Student: The target is large ribosomal RNA subunit accumulation protein YceD from Alcaligenaceae: MSNPVMDEHQNDGGSDGGNRRDGTGPGINPSSMDVFEFMRLGRLAQGRVGLGRFLRLMQDLPEQPAGEQGEVSWEAQGERGARGEQLLRLRIQAAPRVTCQRCLGAFAWPVDAEVLLQPVLNEAELDQDLPQEEEDVDADLPERVLGSRRFDLLAQIEDELILSIPYVPRHPVCPDGRGGDDAEDAPAPKRPSPFGVLAQLQRKDPADE

The starting minibinder is: PRALIRHYMRLLLGLMRLYRPDPDLSEAEAREAAAETLRKVNAGRKPEYGRLSDAEIDALVDGMFRRPWEEFPR

Predicted structure:
């Protein structure tokens, strides 16, 4: 269980951090970056990465298209918060195909997520100034994460994609008409939920014994 | 330990805010989905950053769902 594939396979930087068009110097390695330096310098980086790179995400997804439709676009920017704290803004755009749980057909689920991270030096800082009650948790507060000089931004992106894709995805109206007994007023789907949840655990054969 | 639990409680509250508007998602389905989503996120954490067990994740979810749906914020 302590066997992250990325550490073992010596990733050769499948993503280069999007340094071609913005007059950049060297790109960053989004799977291993010095996030504190990135924030301190107020840097901006962007890139694309294939959805197939995200092994945890892909466990429950169908095969993704080739080319840009099967890629995740990400943008990371170091910035300062209102209290001067160092923050990392991460924007993620993708349209992963998901399997409709009503008709079993695949369709694109658009994701456009933005998360504000506050990488911190150690676990003690993760707890500082957190709300004491659960209902006081504010989604607008920066998310404190443990930072490092080898910060894995791709893992953060994968987590956000997992949290954004429905567990029980369904067309608003399936192409075969199911679920949409109102097919006569089935305009373009209002919007798929950008958030997915896993409602159906994998079947498991409890081999028992 | 406490910081990781607070982190997962924050994620769980976010999940509830997104699940509650979905009229096709029952409370039982939302509970199962929240548990699976958090277990998947937890499994991707590097060991040096700490993890909860799947049972600890399930306990957090079960604790959250002892409250009625109506008490979760929109």
């Amino acid at each position: 269980m302590s066997n992250p594939v990325m550490d073992e396979h010596q990733n050769d930087g499948g993503s280069d951090g999007g340094n071609r068009r913005d007059g950049t110097g060297p790109g960053i390695n989004p799977s291993s970056m010095d996030v504190f330096e990135f924030m301190r310098l107020g840097r901006l980086a962007q890139g694309r990465v294939g959805l197939g790179r995200f092994l945890r995400l892909m466990q429950d997804l169908p095969e993704q298209p080739a080319g840009e439709q099967g890629e995740v676009s990400w943008e990371a920017q170091g910035e300062r918060g209102a209290r001067g704290e160092q923050l990392l803004r991460l924007r993620i755009q993708a349209a992963p195909r998901v399997t409709c749980q009503r008709c079993l057909g695949a369709f694109a689920w658009p994701v456009d997520a933005e998360v504000l991270l506050q990488p911190v030096l150690n676990e003690a800082e993760l707890d500082q100034d957190l709300p004491q009650e659960e209902e006081d948790v504010d989604a607008d507060l920066p998310e404190r994460v443990l930072g490092s000089r080898r910060f894995d931004l791709l893992a953060q992106i994968e987590d956000e994609l997992i949290l954004s894709i429905p567990y029980v995805p369904r067309h608003p109206v399936c192409p075969d008409g199911r679920g949409g007994d109102d097919a006569e007023d089935a305009p373009a789907p209002k919007r798929p939920s950008p958030f997915g949840v896993l409602a159906q655990l994998q079947r498991k054969d409890p081999a028992d014994e | 330990p406490r910081a990781l639990i607070r982190h997962y409680m924050r994620l769980l509250l976010g999940l509830m805010r997104l699940y509650r508007p979905d009229p096709d998602l029952s409370e039982a389905e939302a509970r199962e989905a929240a548990a699976e989503t958090l277990r998947k996120v937890n499994a991707g954490r590097k060991p040096e950053y700490g993890r909860l067990s799947d049972a600890e994740i399930d306990a957090l979810v079960d604790g959250m769902f002892r409250r009625p749906w109506e008490e979760f914020p929109r």

Tutor: All structures and binding effects here come from computation, not measurement.

Student: What do the binder replacements G14R and V41I do?

Tutor: Predicted binding is greatly improved. In helix 1, G14 has no stable partner, whereas R14 forms a salt bridge with target E160. In helix 2, V41 touches target L163, and the larger I41 also reaches D159 and I162. This candidate cannot separate their effects, and both enter the working design.

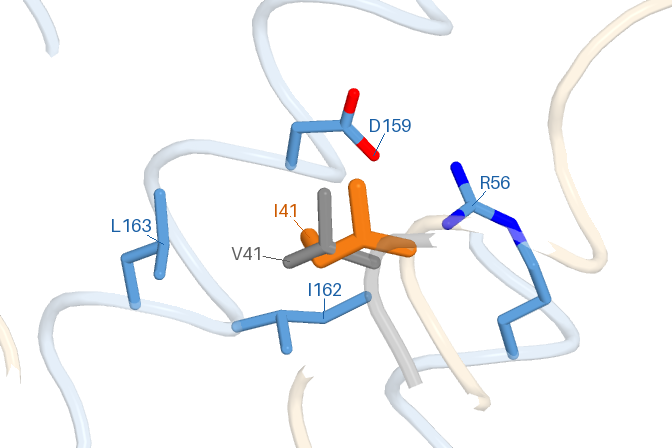
V41I beside target R56, D159, I162 and L163, with the old side chain gray, the new orange and target residues blue. Here and below, any dashes link polar atoms that lie close in one sampled model; the text counts only contacts that most of the models share.

Student: What about M9Y?

Tutor: It is predicted to boost binding. M9, in helix 1, makes no lasting contact, while the broad tyrosine ring lies against target E134 and V137. The binder also shifts, letting its R6 hydrogen-bond to the target backbone, so the benefit may be partly indirect. Y9 is kept.

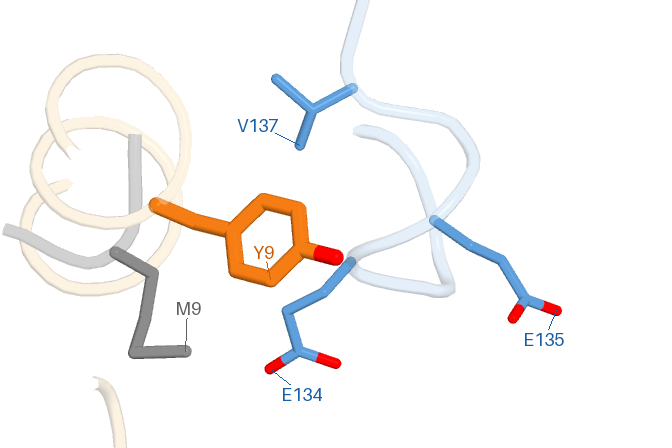
M9Y with target E134, E135 and V137.

Student: And R10Y, next door?

Tutor: Predicted binding is improved. R10 rests against target V137, A139 and E143. Y10 contacts target L130, P131, V137, L141 and E143, and hydrogen-bonds to the backbone of D138. A ring with a polar tip probably suits this largely nonpolar loop patch. Y10 joins the working design.

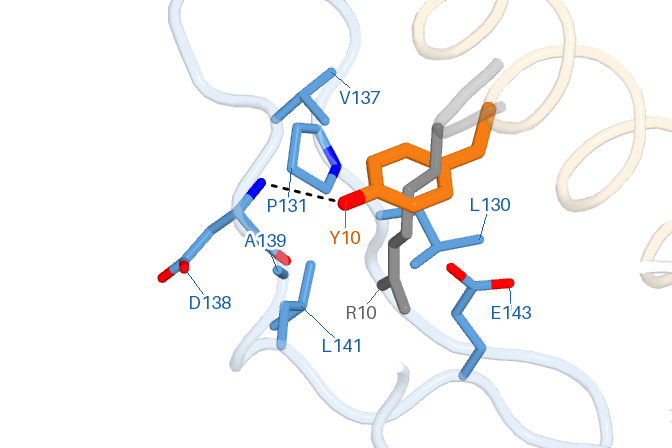
R10Y among target L130, P131, V137, D138, L141 and E143.

Student: How does R14L fare?

Tutor: Predicted binding is sharply reduced. In the working design, R14 bridges to both E143 and E160 of the target. Leucine touches target L163 but cannot pair with either acid, which likely explains the loss. R14 stays.

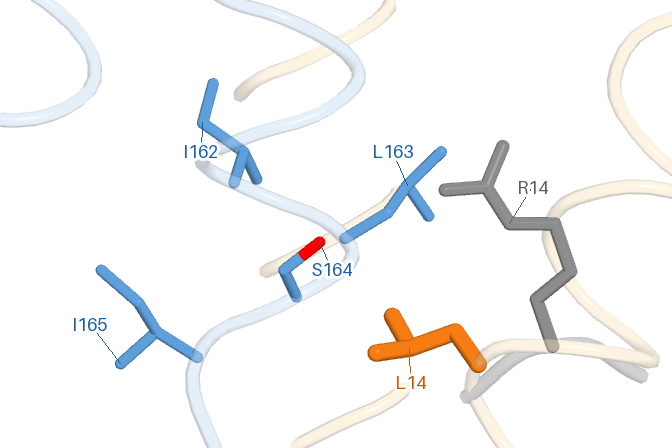
R14L near target I162, L163, S164 and I165, with the old binder overlaid on the new pose.

Student: What happens with A3Y and H7I together?

Tutor: This candidate is predicted to diminish binding greatly. Y3 retains alanine's contacts with target L126 and D127 and adds a hydrogen bond to E123. I7, however, loses histidine's hydrogen bond to target E143 and its contact with L130. Either helix 1 replacement could be responsible, and neither is kept.

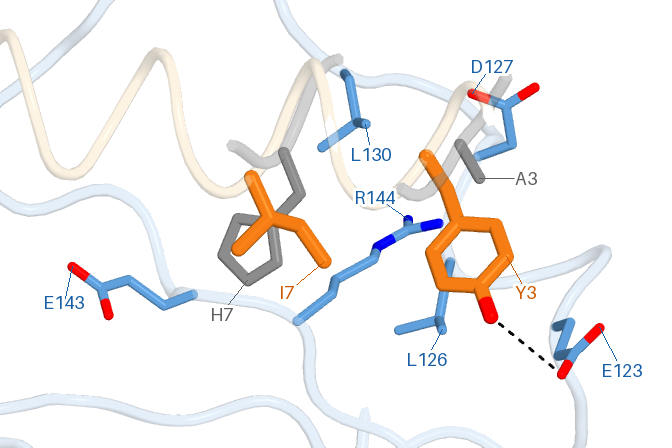
A3Y and H7I with target E123, L126, D127, L130, E143 and R144.

Student: And L13K with E27D?

Tutor: Predicted binding is much reduced, so both are dropped. L13 lies along target Q132, E133 and E134; lysine instead hydrogen-bonds to the backbone of target E135 and V137, and binder H7 and Y10 lose target L130. Binder position 27 has no stable contact either way, making L13K the likelier cause, though it is not isolated.

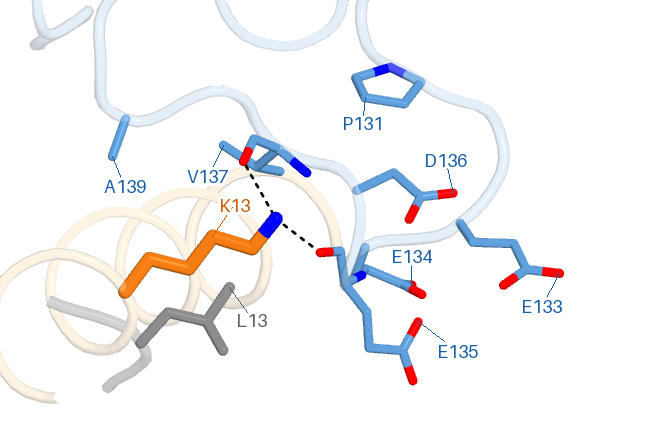
L13K beside target E133, E134, E135 and V137.

Student: What does E36I do in helix 2?

Tutor: It reduces predicted binding. Both side chains rest on target Y167, so the local contacts don't explain why. The binder does move, losing the salt bridge from its R6 to target D127. E36 remains.

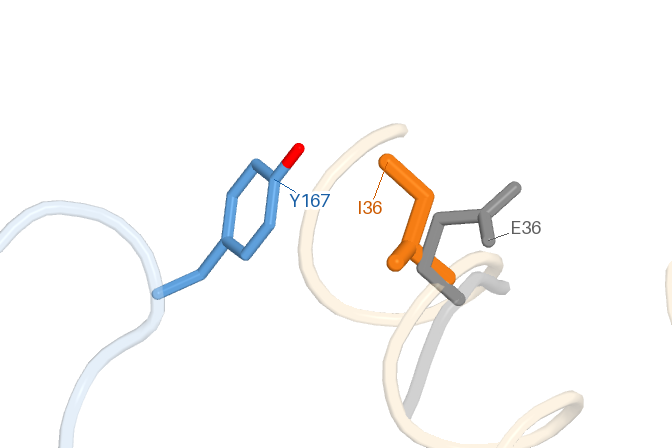
E36I with target Y167.

Student: How about E29F with F72R?

Tutor: The pair is predicted to diminish binding. E29 grazes target V168, and F29 finds no steady partner. R72, in a binder loop, gains a salt bridge to target E134, which F72 only brushes. Losses elsewhere, including binder Y10's hydrogen bond, may outweigh that gain. Neither is adopted.

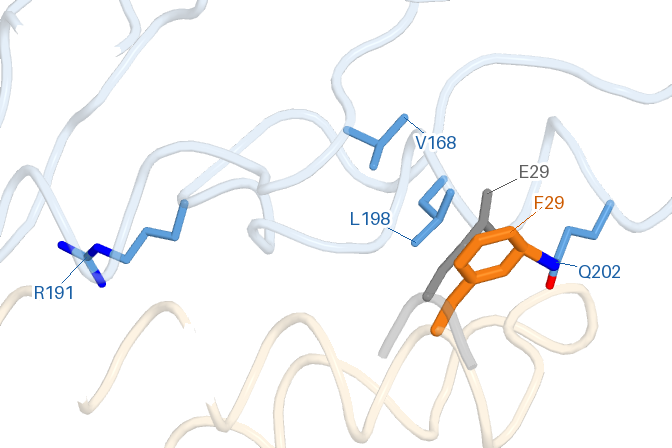
E29F with target V168, R191, L198 and Q202.

Student: And E32I?

Tutor: Predicted binding is strongly reduced. E32, in helix 2, leans on target Y167, while isoleucine loses that contact and helix 1 loses several too. Glutamate's longer, flexible side chain may reach where a branched one cannot. E32 is retained.

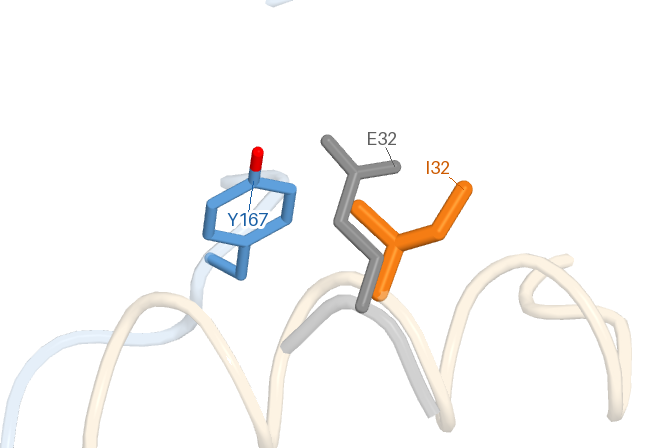
E32I with target Y167.

Student: What does E29T give?

Tutor: Predicted binding is essentially unchanged. Both residues only skim target V168, which suggests a peripheral position. The working design keeps E29.

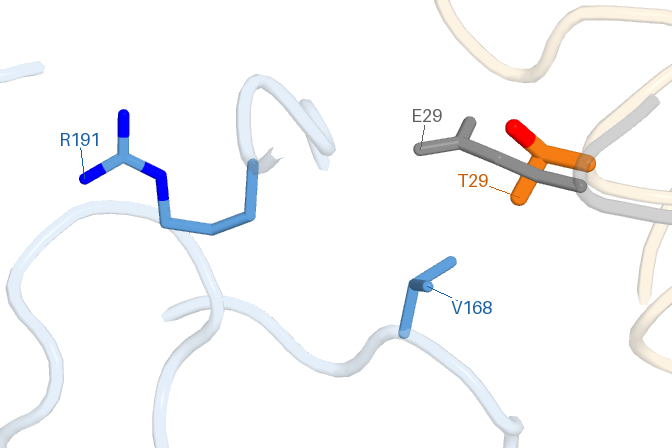
E29T near target V168 and R191.

Student: What about I41T?

Tutor: A large reduction in predicted binding follows. I41 sits against target D159, I162 and L163. Threonine keeps D159 and makes a backbone hydrogen bond to target R56, but loses both nonpolar partners. This spot apparently prefers a hydrophobic side chain, and I41 stays.

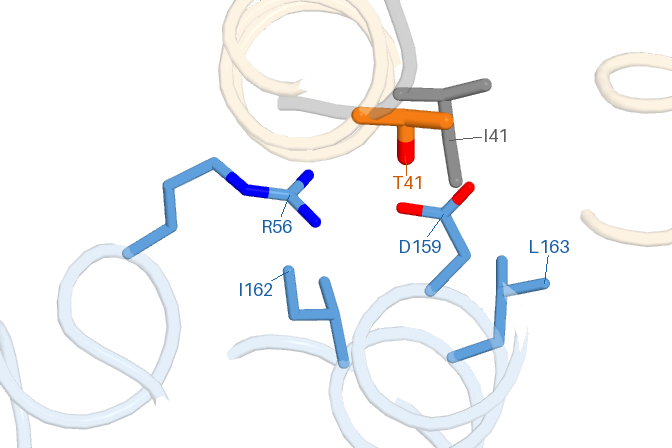
I41T with target R56, D159, I162 and L163.

Student: And the candidate with S26T and E27Y?

Tutor: It leaves predicted binding about the same. Binder loop position 26 trades a glancing contact with target E209 for one with P192, and position 27 still has no regular partner. Neither replacement is carried forward.

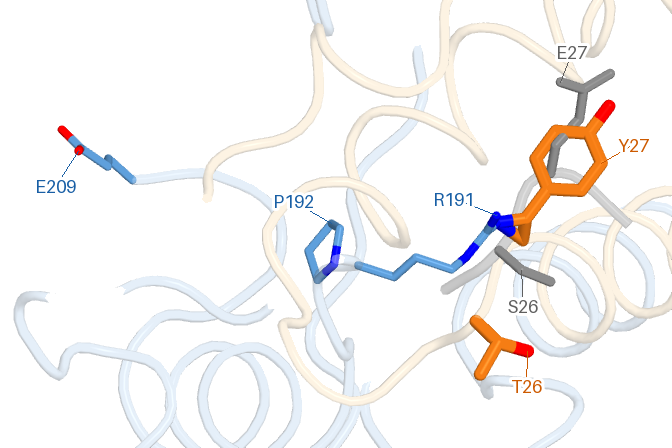
S26T and E27Y with target R191, P192 and E209.

Student: How does Y10N do?

Tutor: It is predicted to diminish binding greatly. Asparagine holds none of tyrosine's contacts, probably being too short and polar to span the target patch around L130, V137 and L141. Y10 remains.

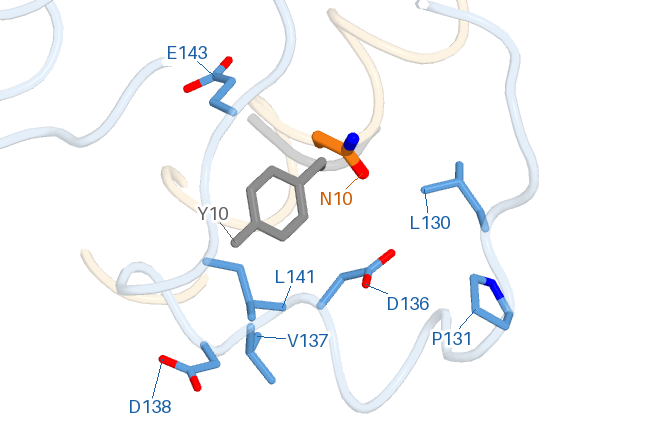
Y10N among target L130, P131, V137, D138, L141 and E143.

Student: And Y10S?

Tutor: Predicted binding is reduced, so serine is not kept. It gives up the ring's packing but hydrogen-bonds to target E143, which may be why it costs less than asparagine.

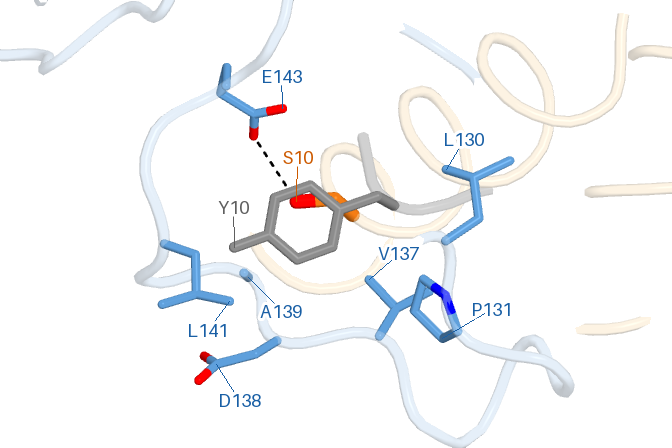
Y10S among target L130, P131, V137, D138, L141 and E143.

Student: What is the effect of A3L?

Tutor: Predicted binding is heavily reduced. Alanine touches target L126 and D127; leucine keeps only L126, and binder H7, Y9 and Y10 lose contacts. Extra bulk may displace helix 1, which would also fit the candidate containing A3Y. A3 stays.

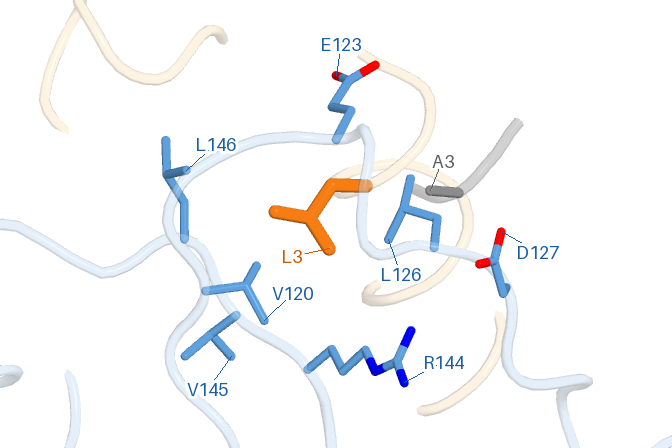
A3L near target E123, L126, D127 and R144.

Student: What about Y10I?

Tutor: This replacement is predicted to diminish binding sharply. Of tyrosine's target partners, isoleucine retains only L130. Hydrophobicity alone seems insufficient without the ring's reach and hydroxyl, and the working design keeps Y10.

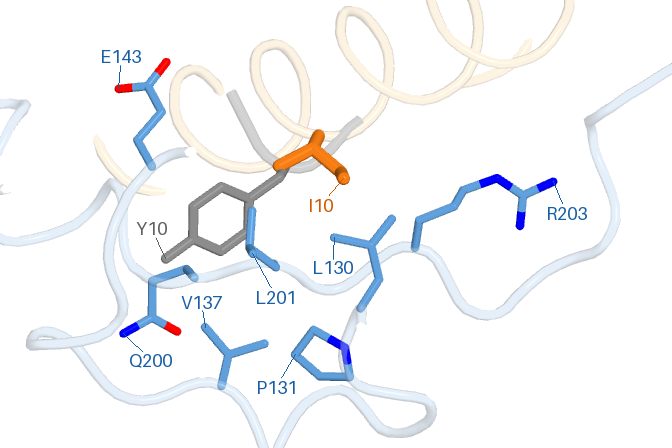
Y10I with target L130, P131, V137 and E143.

Student: And I41V, restoring the starting residue?

Tutor: Predicted binding is about unchanged, and I41 stays. Valine loses target D159 and I162 but holds L163, which the similarly sized threonine does not. This suggests that the nonpolar contact is what matters, and that G14R supplies most of the first candidate's gain.

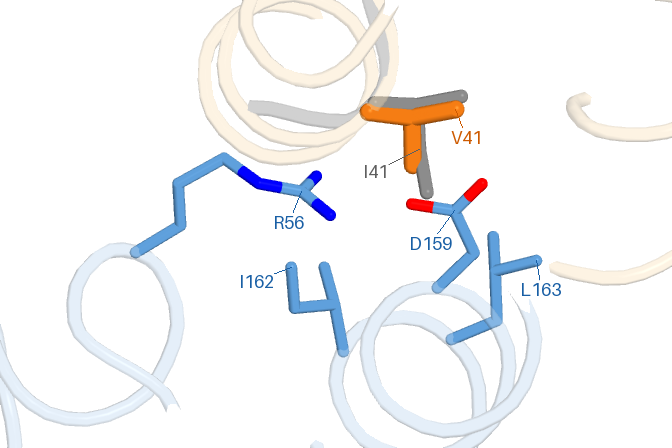
I41V with target R56, D159, I162 and L163.

Student: How do Y10R and F72I fare together?

Tutor: Predicted binding is reduced. R10 forms a salt bridge with target E143 and hydrogen-bonds to the backbone of D138, A139 and L141, but lacks tyrosine's packing against L130 and P131. I72 loses a faint contact with target E134. The effects are not separated, though the result agrees with R10Y earlier. Neither is kept.

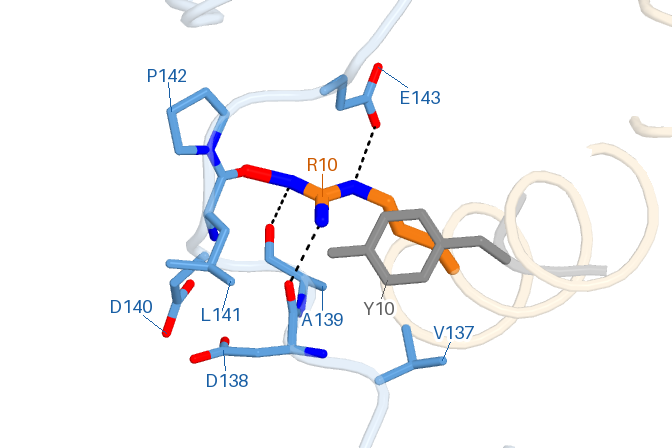
Y10R with target V137, D138, A139, L141 and E143.

Student: Which design is best overall?

Tutor: The working design with M9Y, R10Y, G14R and V41I, whose predicted binding is greatly improved over the start, with a confidently modelled interface: PRALIRHYYYLLLRLMRLYRPDPDLSEAEAREAAAETLRKINAGRKPEYGRLSDAEIDALVDGMFRRPWEEFPR

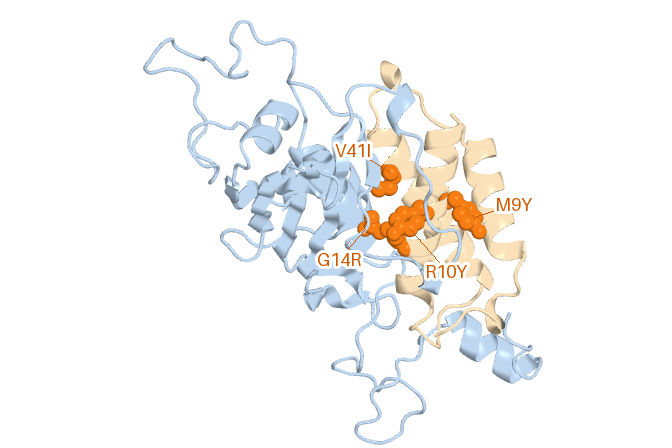
The final complex, with the target pale blue, the binder pale orange and side chains that differ from the start as orange spheres.

Student: What does this target want from a binder?

Tutor: In helix 1, the predictions favor tyrosine at 10 to cover the target loop from L130 to L141, and arginine at 14 to pair with target E143 and E160. They also favor tyrosine at 9 and a small residue at 3. Keeping binder H7 and L13 looks sensible, though that evidence comes from paired replacements.

In helix 2, they favor isoleucine or valine at 41 against target L163, and glutamate over isoleucine at 32 and 36 beside target Y167. Binder positions 26, 27 and 29 seem to contribute little.

The predictions argue against bulk at 3, losing the ring at 10 or the charge at 14, and a polar residue at 41. They also caution that a new hydrogen bond or salt bridge may not repay the contacts lost when helix 1 shifts.